# Mutating an antibody against a PepSY domain

The target is a PepSY domain-containing protein from an unclassified Candidatus Bathyarchaeota archaeon, and the binder is an antibody Fv.

Target sequence, possibly a single domain: MTQKSLADSVERERSQAEAGAREFIKQKHSRVERIFLRTVYRERNTWVLHGEVQFKRAYFFGAERSFRLQINPETGEVASYEEHAVSRRNEVK

Starting heavy and light chains: VH: EVQLVESGGGLVQPGGSLRLSCATSGYTSSIYSIHWVRQAPGKGLEWVASINTKYGVPNYNQRFKGRFTISLDKSKRTAYLQMNSLRAEDTAVYYCASKTKGGLDYWGQGTLVTVSS VL: DIQMTQSPSSLSASVGDRVTITCRASQSLIGLLGRPVHWYQQKPGKAPKVLISYVSRLQSGVPSRFSGSGSGTDFTLTISSLQPEDFATYYCQHSYFFRFTFGQGTKVEIK

The predicted pose of the binder on its target:
């Protein structure tokens, strides 16, 4: 496996992890308008994805939430998922 | 170490409704998702729906989404499959299965649903 | 969606034969998509049981004569020396982020 071939493999996994995260969020929420993936990286044995989700027909301005999602790269499963209000806090603890 | 028991199958007329139950016991904290898989007489396995146990996230085979609804009662450790507008081709054994680490690691014995006039 | 097509649909073999069952994906399964391929055995009147997870991981209690392999579009289940208790129907299954697809099954009969 060359260094270029390994880099292509990692980038393919990143793209697939991003698609999986979008699918999970769409399944969790019934009225998703947009999903923004802000930071996507591999940490040891975990794909970590941070972003924001915006909802259709939000009653109040700021009806979007930040999220942190982890995917197990061996299984493709969502290992954890957290959501927080955006307009008040973007950093968590 | 996980056990699953289906119930609620039976004979129902076309257009009718039926609710299946999948009671889970044993080391249920290890379950990632609960699934319904069906098998018509003499036919293969067909995935129907699943629900993620931690986040309650459902997912459906598109063939059944408008007619079938999966749900989870965490306090009873029981998943349900609500089946509406039943047709003769829905006649099958319905299995409940759980995913822990691999494929569908644990299976119930199945419950028969017969849709006939 | 990804479709899984098994071949053959059925086969007859003698005890001791090497049996190979294939499962072909409708698109190339690489990266994260290529790992969640599983194999099940089902005997008449019984629930299925998982034999192999993630292409090649043998489940606990499954005899070592069973093995799995493959990548891309082609995945195989091999029984190195068929035994009388291996008379069953075998299914492949692929999953990825809430998508679960079974192959149509392969019935293995003893001559």
């Amino acid at each position: 496996m060359t260094q270029k071939s390994l880099a292509d493999s990692v980038e393919r996994e990143r793209s697939q992890a991003e698609a999986g995260a979008r699918e999970f969020i769409k399944q969790k929420h019934s009225r998703v308008e947009r999903i923004f993936l802000r930071t996507v990286y591999r940490e040891r044995n975990t794909w970590v994805l941070h972003g924001e989700v915006q909802f259709k027909r939000a009653y109040f301005f700021g009806a979007e939430r930040s999220f942190r999602l982890q995917i197990n790269p061996e299984t493709g499963e969502v290992a954890s998922y957290e959501e927080h209000a955006v307009s008040r806090r973007n950093e968590v603890k | 170490e996980v056990q699953l028991v289906e119930s609620g199958g039976g004979l129902v007329q076309p257009g009718g409704s039926l609710r299946l139950s999948c009671a889970t016991s044993g080391y249920t904290s290890s379950i990632y998702s609960i699934h319904w898989v069906r098998q018509a007489p003499g036919k293969g396995l067909e995935w129907v729906a699943s629900i993620n146990t931690k986040y309650g996230v459902p997912n459906y085979n598109q063939r059944f989404k408008g007619r079938f609804t999966i749900s989870l009662d965490k306090s009873k450790r029981t998943a349900y499959l609500q089946m509406n507008s039943l047709r003769a081709e829905d006649t099958a054994v319905y299995y409940c299965a759980s995913k822990t680490k691999g494929g569908l690691d644990y299976w119930g014995q199945g419950t028969l649903v017969t849709v006939s006039s | 969606d990804i479709q899984m097509t098994q071949s053959p649909s059925s086969l007859s073999a003698s005890v001791g034969d090497r049996v190979t069952i294939t499962c072909r994906a409708s698109q190339s399964l690489i990266g994260l998509l290529g790992r969640p391929v599983h194999w099940y055995q089902q005997k008449p009147g019984k629930a299925p049981k998982v034999l192999i997870s993630y292409v090649s991981r043998l489940q606990s209690g499954v005899p070592s004569r069973f093995s799995g392999s493959g990548s891309g579009t082609d995945f195989t289940l091999t029984i190195s020396s068929l035994q009388p208790e291996d008379f069953a129907t075998y299914y492949c299954q692929h999953s990825y982020f809430f998508r679960f697809t079974f192959g149509q099954g392969t019935k293995v009969e003893i001559k």

The site spans a helical face from R12 to K28 and a neighboring stretch of strand and loop from I71 to Y81. Numbering is sequential along each chain. All structures and binding effects here are computed predictions, with no experimental measurements behind them. Each step is compared with the parent sequence, the best design so far, which changes only when a variant outperforms it.

## Heavy K54W and N59V

Q: Heavy K54 grazes target A79, and heavy N59 grazes target Q27. What do tryptophan and valine do here?

A: The variant underperforms in silico. Neither new residue keeps a steady contact, so the added hydrophobic surface probably goes unused.

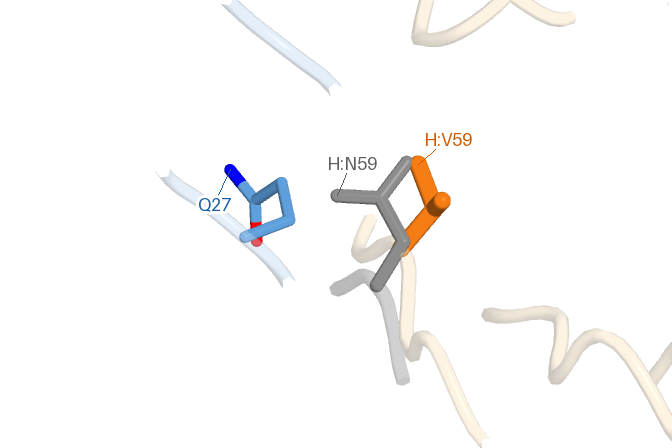
Heavy N59V near target Q27, with the old side chain gray, the new one orange and the target blue. Throughout, dashed lines are the polar contacts of just the one model drawn; some don't hold up in repeat predictions, and the text doesn't count them.

## Heavy K99S, light I30R and G34R

Q: Heavy K99 forms a salt bridge with target E77, light I30 contacts target R12 and Q16, and light G34 has no steady partner. What if all three change?

A: The result underperforms in silico. The binder shifts, with light R30 reaching target M1 and S9, and light R34 pairing with target E74. Serine loses the E77 bridge, one plausible cost.

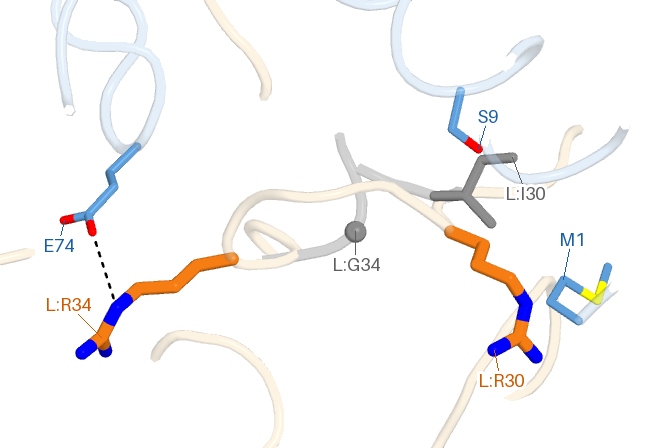
Light I30R and G34R with target M1, S9 and E74, the old binder overlaid on the new pose.

## Light I30Q and Y54W

Q: Light I30 rests against target R12, and light Y54 against target T75. How do glutamine and tryptophan compare?

A: In silico, they underperform. Tryptophan touches target E74 and T75, but glutamine finds no lasting partner. The binder moves and light L32 loses target Q16 and A17, which may explain the decline.

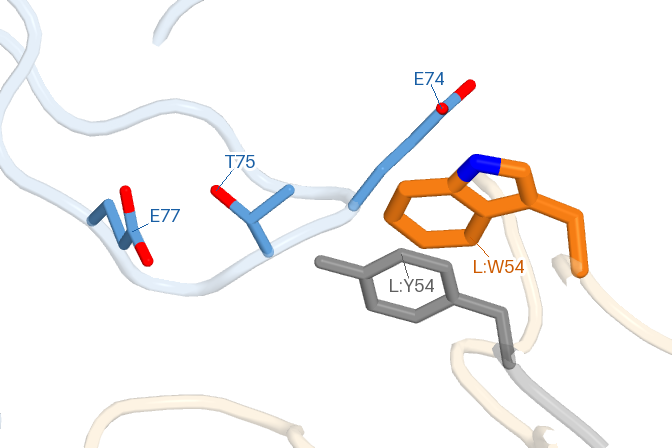
Light Y54W beside target E74, T75 and E77.

## Heavy Y32L and light R35Y

Q: Heavy Y32 lies against target E77, while light R35 bridges to target E13 and contacts P73 and E74. What follows from leucine and tyrosine?

A: This pair underperforms badly in silico. No reliable binding arrangement is predicted, so blaming the missing positive charge is only a guess.

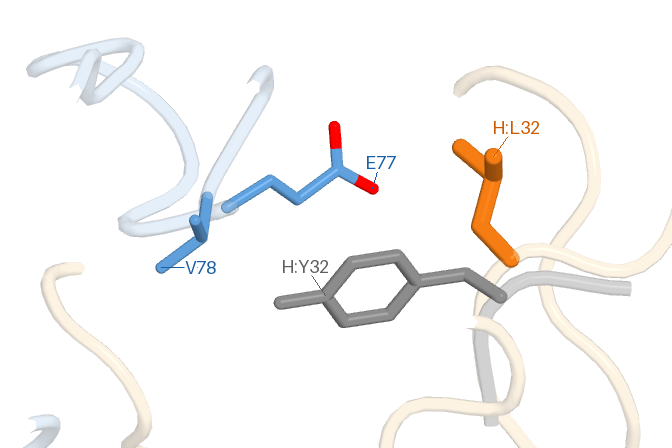
Heavy Y32L near target E77 and V78.

## Heavy V57L and light Y54H

Q: Heavy V57 nestles among target F24, Q27 and K28, and light Y54 meets target T75. How do leucine and histidine fare?

A: They underperform by a wide margin in silico, and the complex is too uncertain to interpret. Leucine might crowd its neighbors, but either mutation could be responsible.

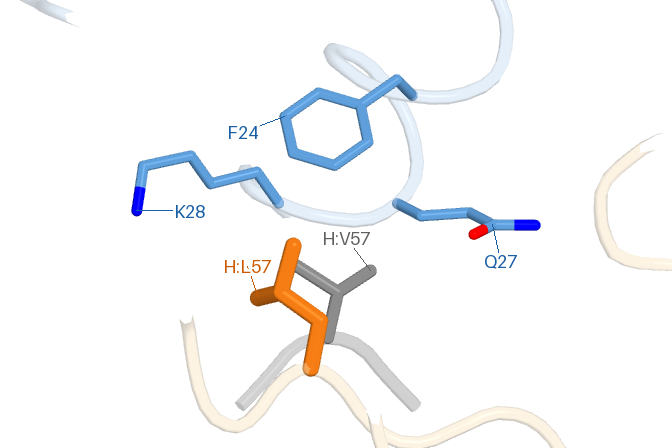
Heavy V57L with target F24, Q27 and K28.

## Heavy Y55V and light Y96F

Q: Heavy Y55 covers target F24, S80 and Y81, and light Y96 hydrogen-bonds to the target Q16 backbone. What about valine and phenylalanine?

A: The variant falls far behind in silico, with no dependable placement. Losing a broad ring on one chain and a hydroxyl on the other could both matter.

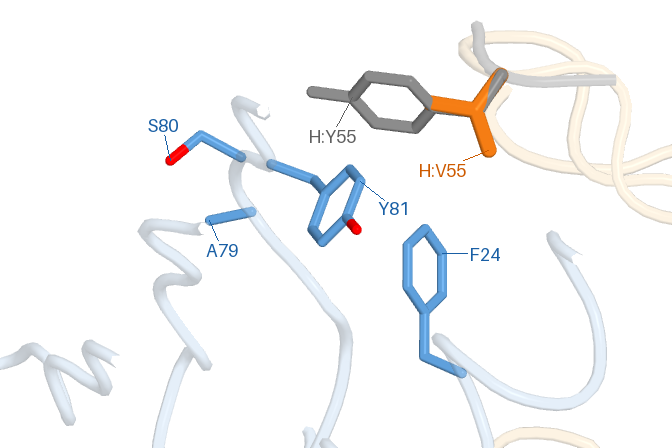
Heavy Y55V overlaid on the earlier pose, with target F24, A79, S80 and Y81.

## Heavy N52E and Y55F

Q: Heavy N52 has no steady contact, while heavy Y55 hydrogen-bonds to the target Y81 backbone. What happens with glutamate and phenylalanine?

A: Together they greatly underperform in silico, leaving the binder's position unresolved. A new negative charge may be unwelcome facing a strand that carries target E77.

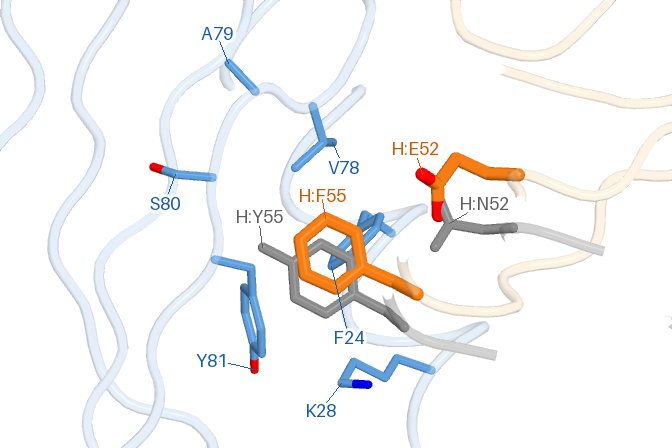
Heavy N52E and Y55F near target F24, K28 and V78 to Y81.

## Heavy Y55F and light I30R

Q: What if heavy Y55F instead accompanies light I30R, which replaces the isoleucine against target R12?

A: It roughly matches the parent sequence in silico and is not kept. Phenylalanine loses the bond to target Y81 but retains the packing, adds V78, and bonds through its backbone to K28. Arginine stays against target R12. The ring at heavy 55 seems more important than its hydroxyl.

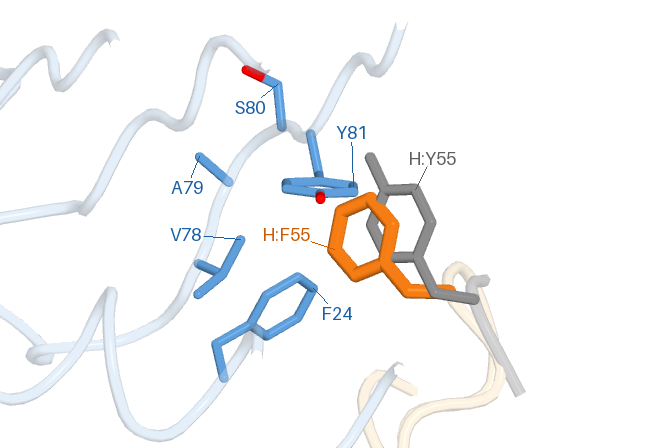
Heavy Y55F against target F24 and V78 to Y81.

## Heavy N52Q and light I30R

Q: Heavy N52 lacks a target partner, and light I30 touches target R12 and Q16. How do glutamine and arginine do together?

A: They outperform in silico, and both enter the parent sequence. Glutamine makes no steady contact, while arginine keeps the old ones despite sitting near the like-charged target R12. The contacts do not explain the gain.

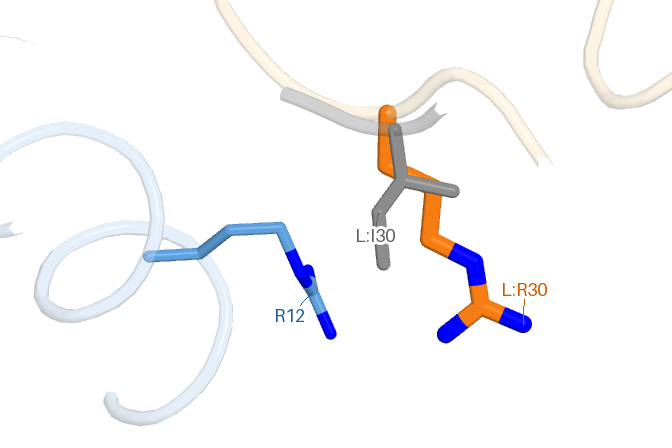
Light I30R beside target R12.

## Light G31R and Y54Q

Q: Light G31 brushes target R12, E13 and Q16, and light Y54 leans on target T75. What do arginine and glutamine bring?

A: The design underperforms in silico. Arginine bridges to target E13 and glutamine bonds to the E74 backbone, but light R30 and L32 lose their backbone hydrogen bonds to target Q16. That may be a poor trade.

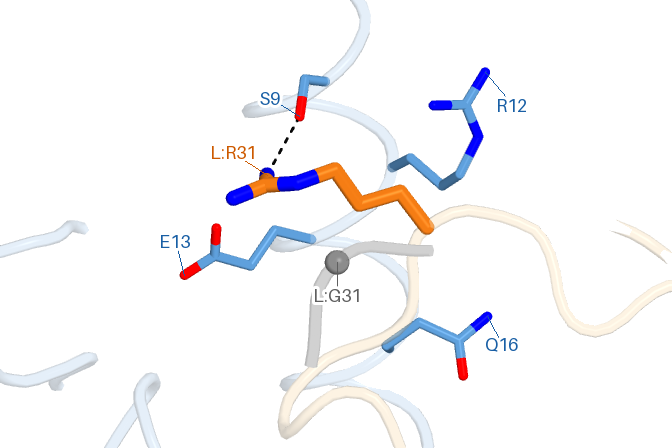
Light G31R with target S9, R12, E13 and Q16.

## Heavy Y55G and light F98N

Q: Heavy Y55 and light F98 both touch target F24, and the latter also meets E23. What if they become glycine and asparagine?

A: In silico, the variant underperforms severely and cannot be placed reliably. Removing two rings around target F24 probably strips away too much packing.

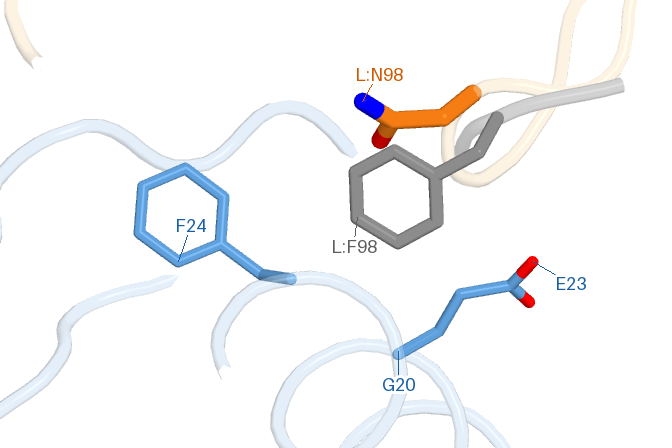
Light F98N overlaid on the earlier pose, with target G20, E23 and F24.

## Heavy Y32H and light L32H

Q: Heavy Y32 contacts target E77 and V78, while light L32 sits among target E13, Q16, A17 and P73. How do two histidines compare?

A: They underperform in silico. The binder shifts, leaving heavy H32 with only target E77 and light H32 with only Q16. A polar ring may suit the nonpolar A17 and P73 poorly.

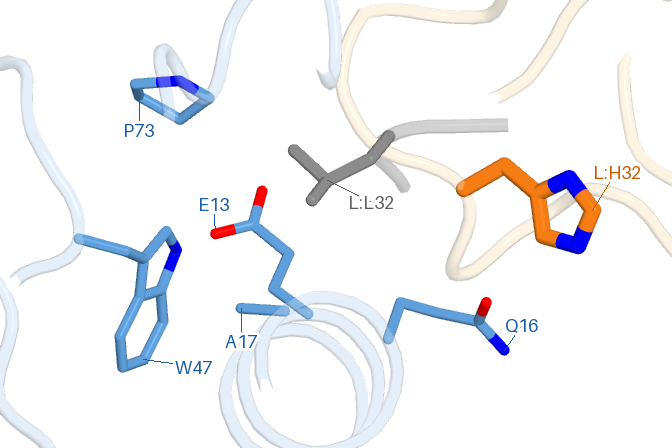
Light L32H near target E13, Q16, A17, W47 and P73.

## Light R30L, R35Y and R57P

Q: Light R30 lies against target R12, while light R35 and R57 pair with target E13 and E74. What does replacing all three do?

A: The result trails far behind in silico, without a trustworthy complex. Lost charge pairing is a likely contributor, and proline could also distort its loop.

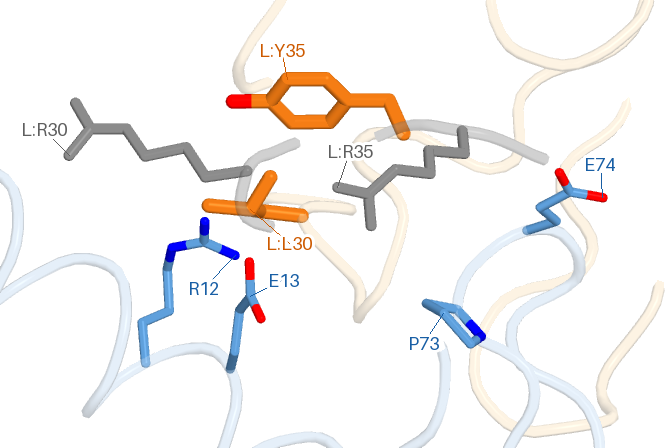
Light R30L and R35Y with target R12, E13, P73 and E74.

## Heavy Y32R and light L32V

Q: Heavy Y32 rests on target E77, and light L32 spans target Q16, A17 and P73. What about arginine and valine?

A: This combination underperforms in silico. Arginine only skims target E77. Valine touches target E13, P73 and E74 but loses Q16 and A17, perhaps because it is too short to fill the space.

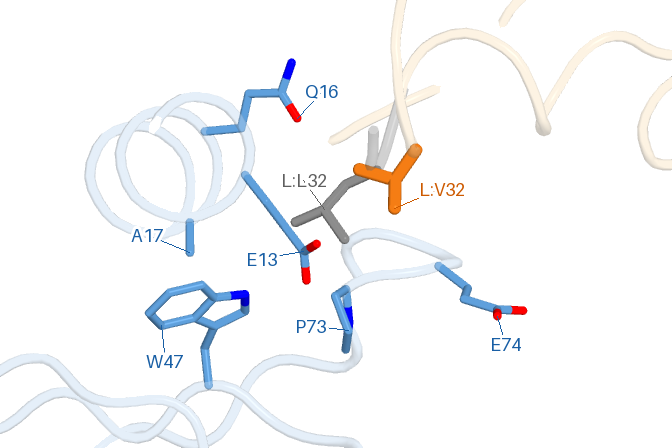
Light L32V among target E13, Q16, A17, W47, P73 and E74.

## Heavy T53P and light F98N

Q: Heavy T53 has no regular contact, and light F98 meets target E23 and F24. What do proline and asparagine change?

A: Performance is about level in silico, so the parent sequence stays. Neither new residue holds onto the target. This phenylalanine appears dispensable, which points to heavy Y55G as the larger problem in the earlier pairing.

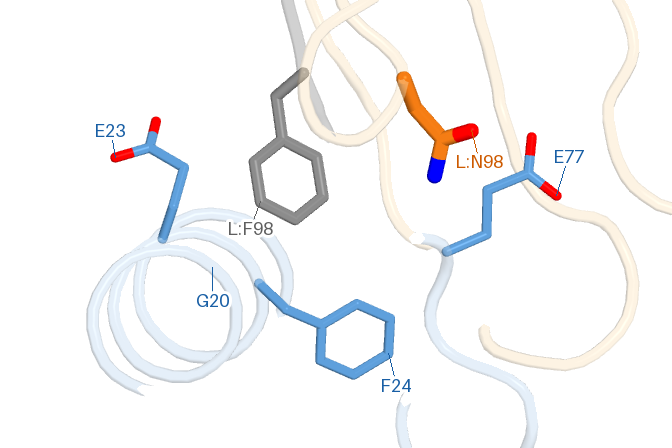
Light F98N near target G20, E23, F24 and E77.

## Heavy N59T and K99F, light Y96N

Q: Heavy N59 grazes target Q27, heavy K99 bridges to target E77, and light Y96 contacts target Q16. How does the triple mutation fare?

A: It underperforms in silico. Threonine still grazes Q27, phenylalanine touches E77 without pairing charges, and asparagine loses Q16. As with heavy K99S, the missing salt bridge is a suspect.

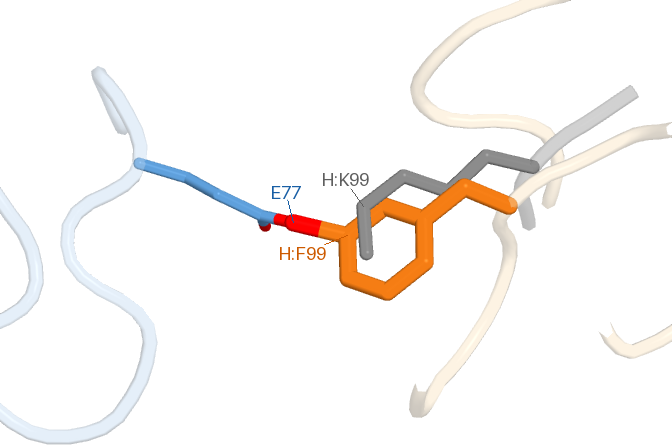
Heavy K99F beside target E77.

## Light L32F and P36Q

Q: Light L32 sits between the target's helix and P73, and light P36 just reaches target T75. What happens with phenylalanine and glutamine?

A: The pair outperforms in silico and is carried forward. Phenylalanine keeps leucine's contacts and adds target I71 and G76, while glutamine hydrogen-bonds to the target T75 backbone. Fuller packing and the new bond may both help.

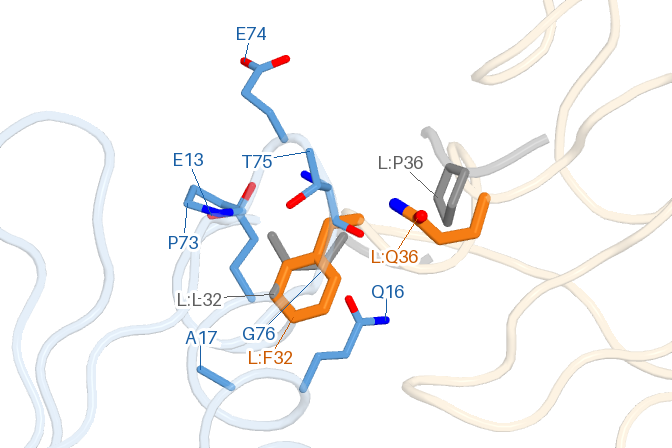
Light L32F and P36Q with target E13, Q16, A17 and P73 to G76.

## Heavy G56D and N59Y, light F98Y

Q: Heavy G56 has no steady partner, heavy N59 brushes target E23 and Q27, and light F98 now touches target G20, E23, F24 and V78. What do aspartate and two tyrosines do?

A: They outperform in silico, and all three are kept. Heavy D56 makes no lasting contact, heavy Y59 settles against target E23 and Q27, and light Y98 hydrogen-bonds to target E77 and the V78 backbone. Heavy Q52, K54 and K99 also gain bonds to the target backbone, plausibly outweighing the lost bridge from light R35 to target E13.

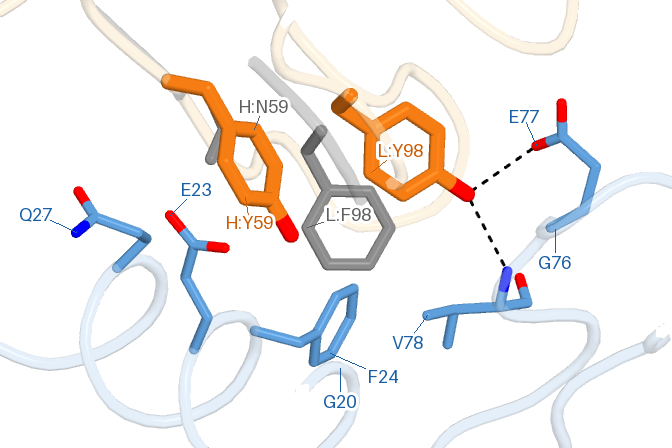
Light F98Y and heavy N59Y near target E23, F24, Q27, E77 and V78.

## The resulting design

The overall best carries heavy N52Q, G56D and N59Y with light I30R, L32F, P36Q and F98Y. It far outperforms the starting design in silico, and its interface is predicted with confidence.

Its sequence: VH: EVQLVESGGGLVQPGGSLRLSCATSGYTSSIYSIHWVRQAPGKGLEWVASIQTKYDVPYYNQRFKGRFTISLDKSKRTAYLQMNSLRAEDTAVYYCASKTKGGLDYWGQGTLVTVSS VL: DIQMTQSPSSLSASVGDRVTITCRASQSLRGFLGRQVHWYQQKPGKAPKVLISYVSRLQSGVPSRFSGSGSGTDFTLTISSLQPEDFATYYCQHSYFYRFTFGQGTKVEIK

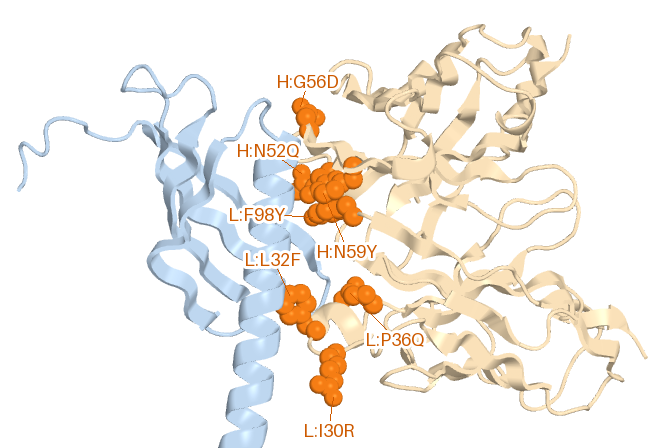
The whole complex, with the target pale blue, the binder pale orange and the mutated side chains as orange spheres.

## What this target wants

The predictions favor packing in two regions. Around target F24, they favor an aromatic ring at heavy 55 alongside heavy V57, with heavy Y59 covering E23 and Q27. Between the target's helix and its P73 loop, they favor a large hydrophobic residue at light 32, with light F97 nearby.

The preferred polar contacts are backbone hydrogen bonds from light 30, 32 and 33 to target Q16, and salt bridges from heavy K99 to target E77 and light R99 to target E23. Glutamines at heavy 52 and light 36, and tyrosine at light 98, bond to the target's backbone.

Because mutations come in groups, individual effects remain inferences. Still, the predictions argue against small residues at heavy 55, glutamate at heavy 52, shorter or polar residues at light 32, uncharged replacements for heavy K99 or light R35, and replacing light Y54. A new salt bridge seems not to repay a lost hold on target Q16.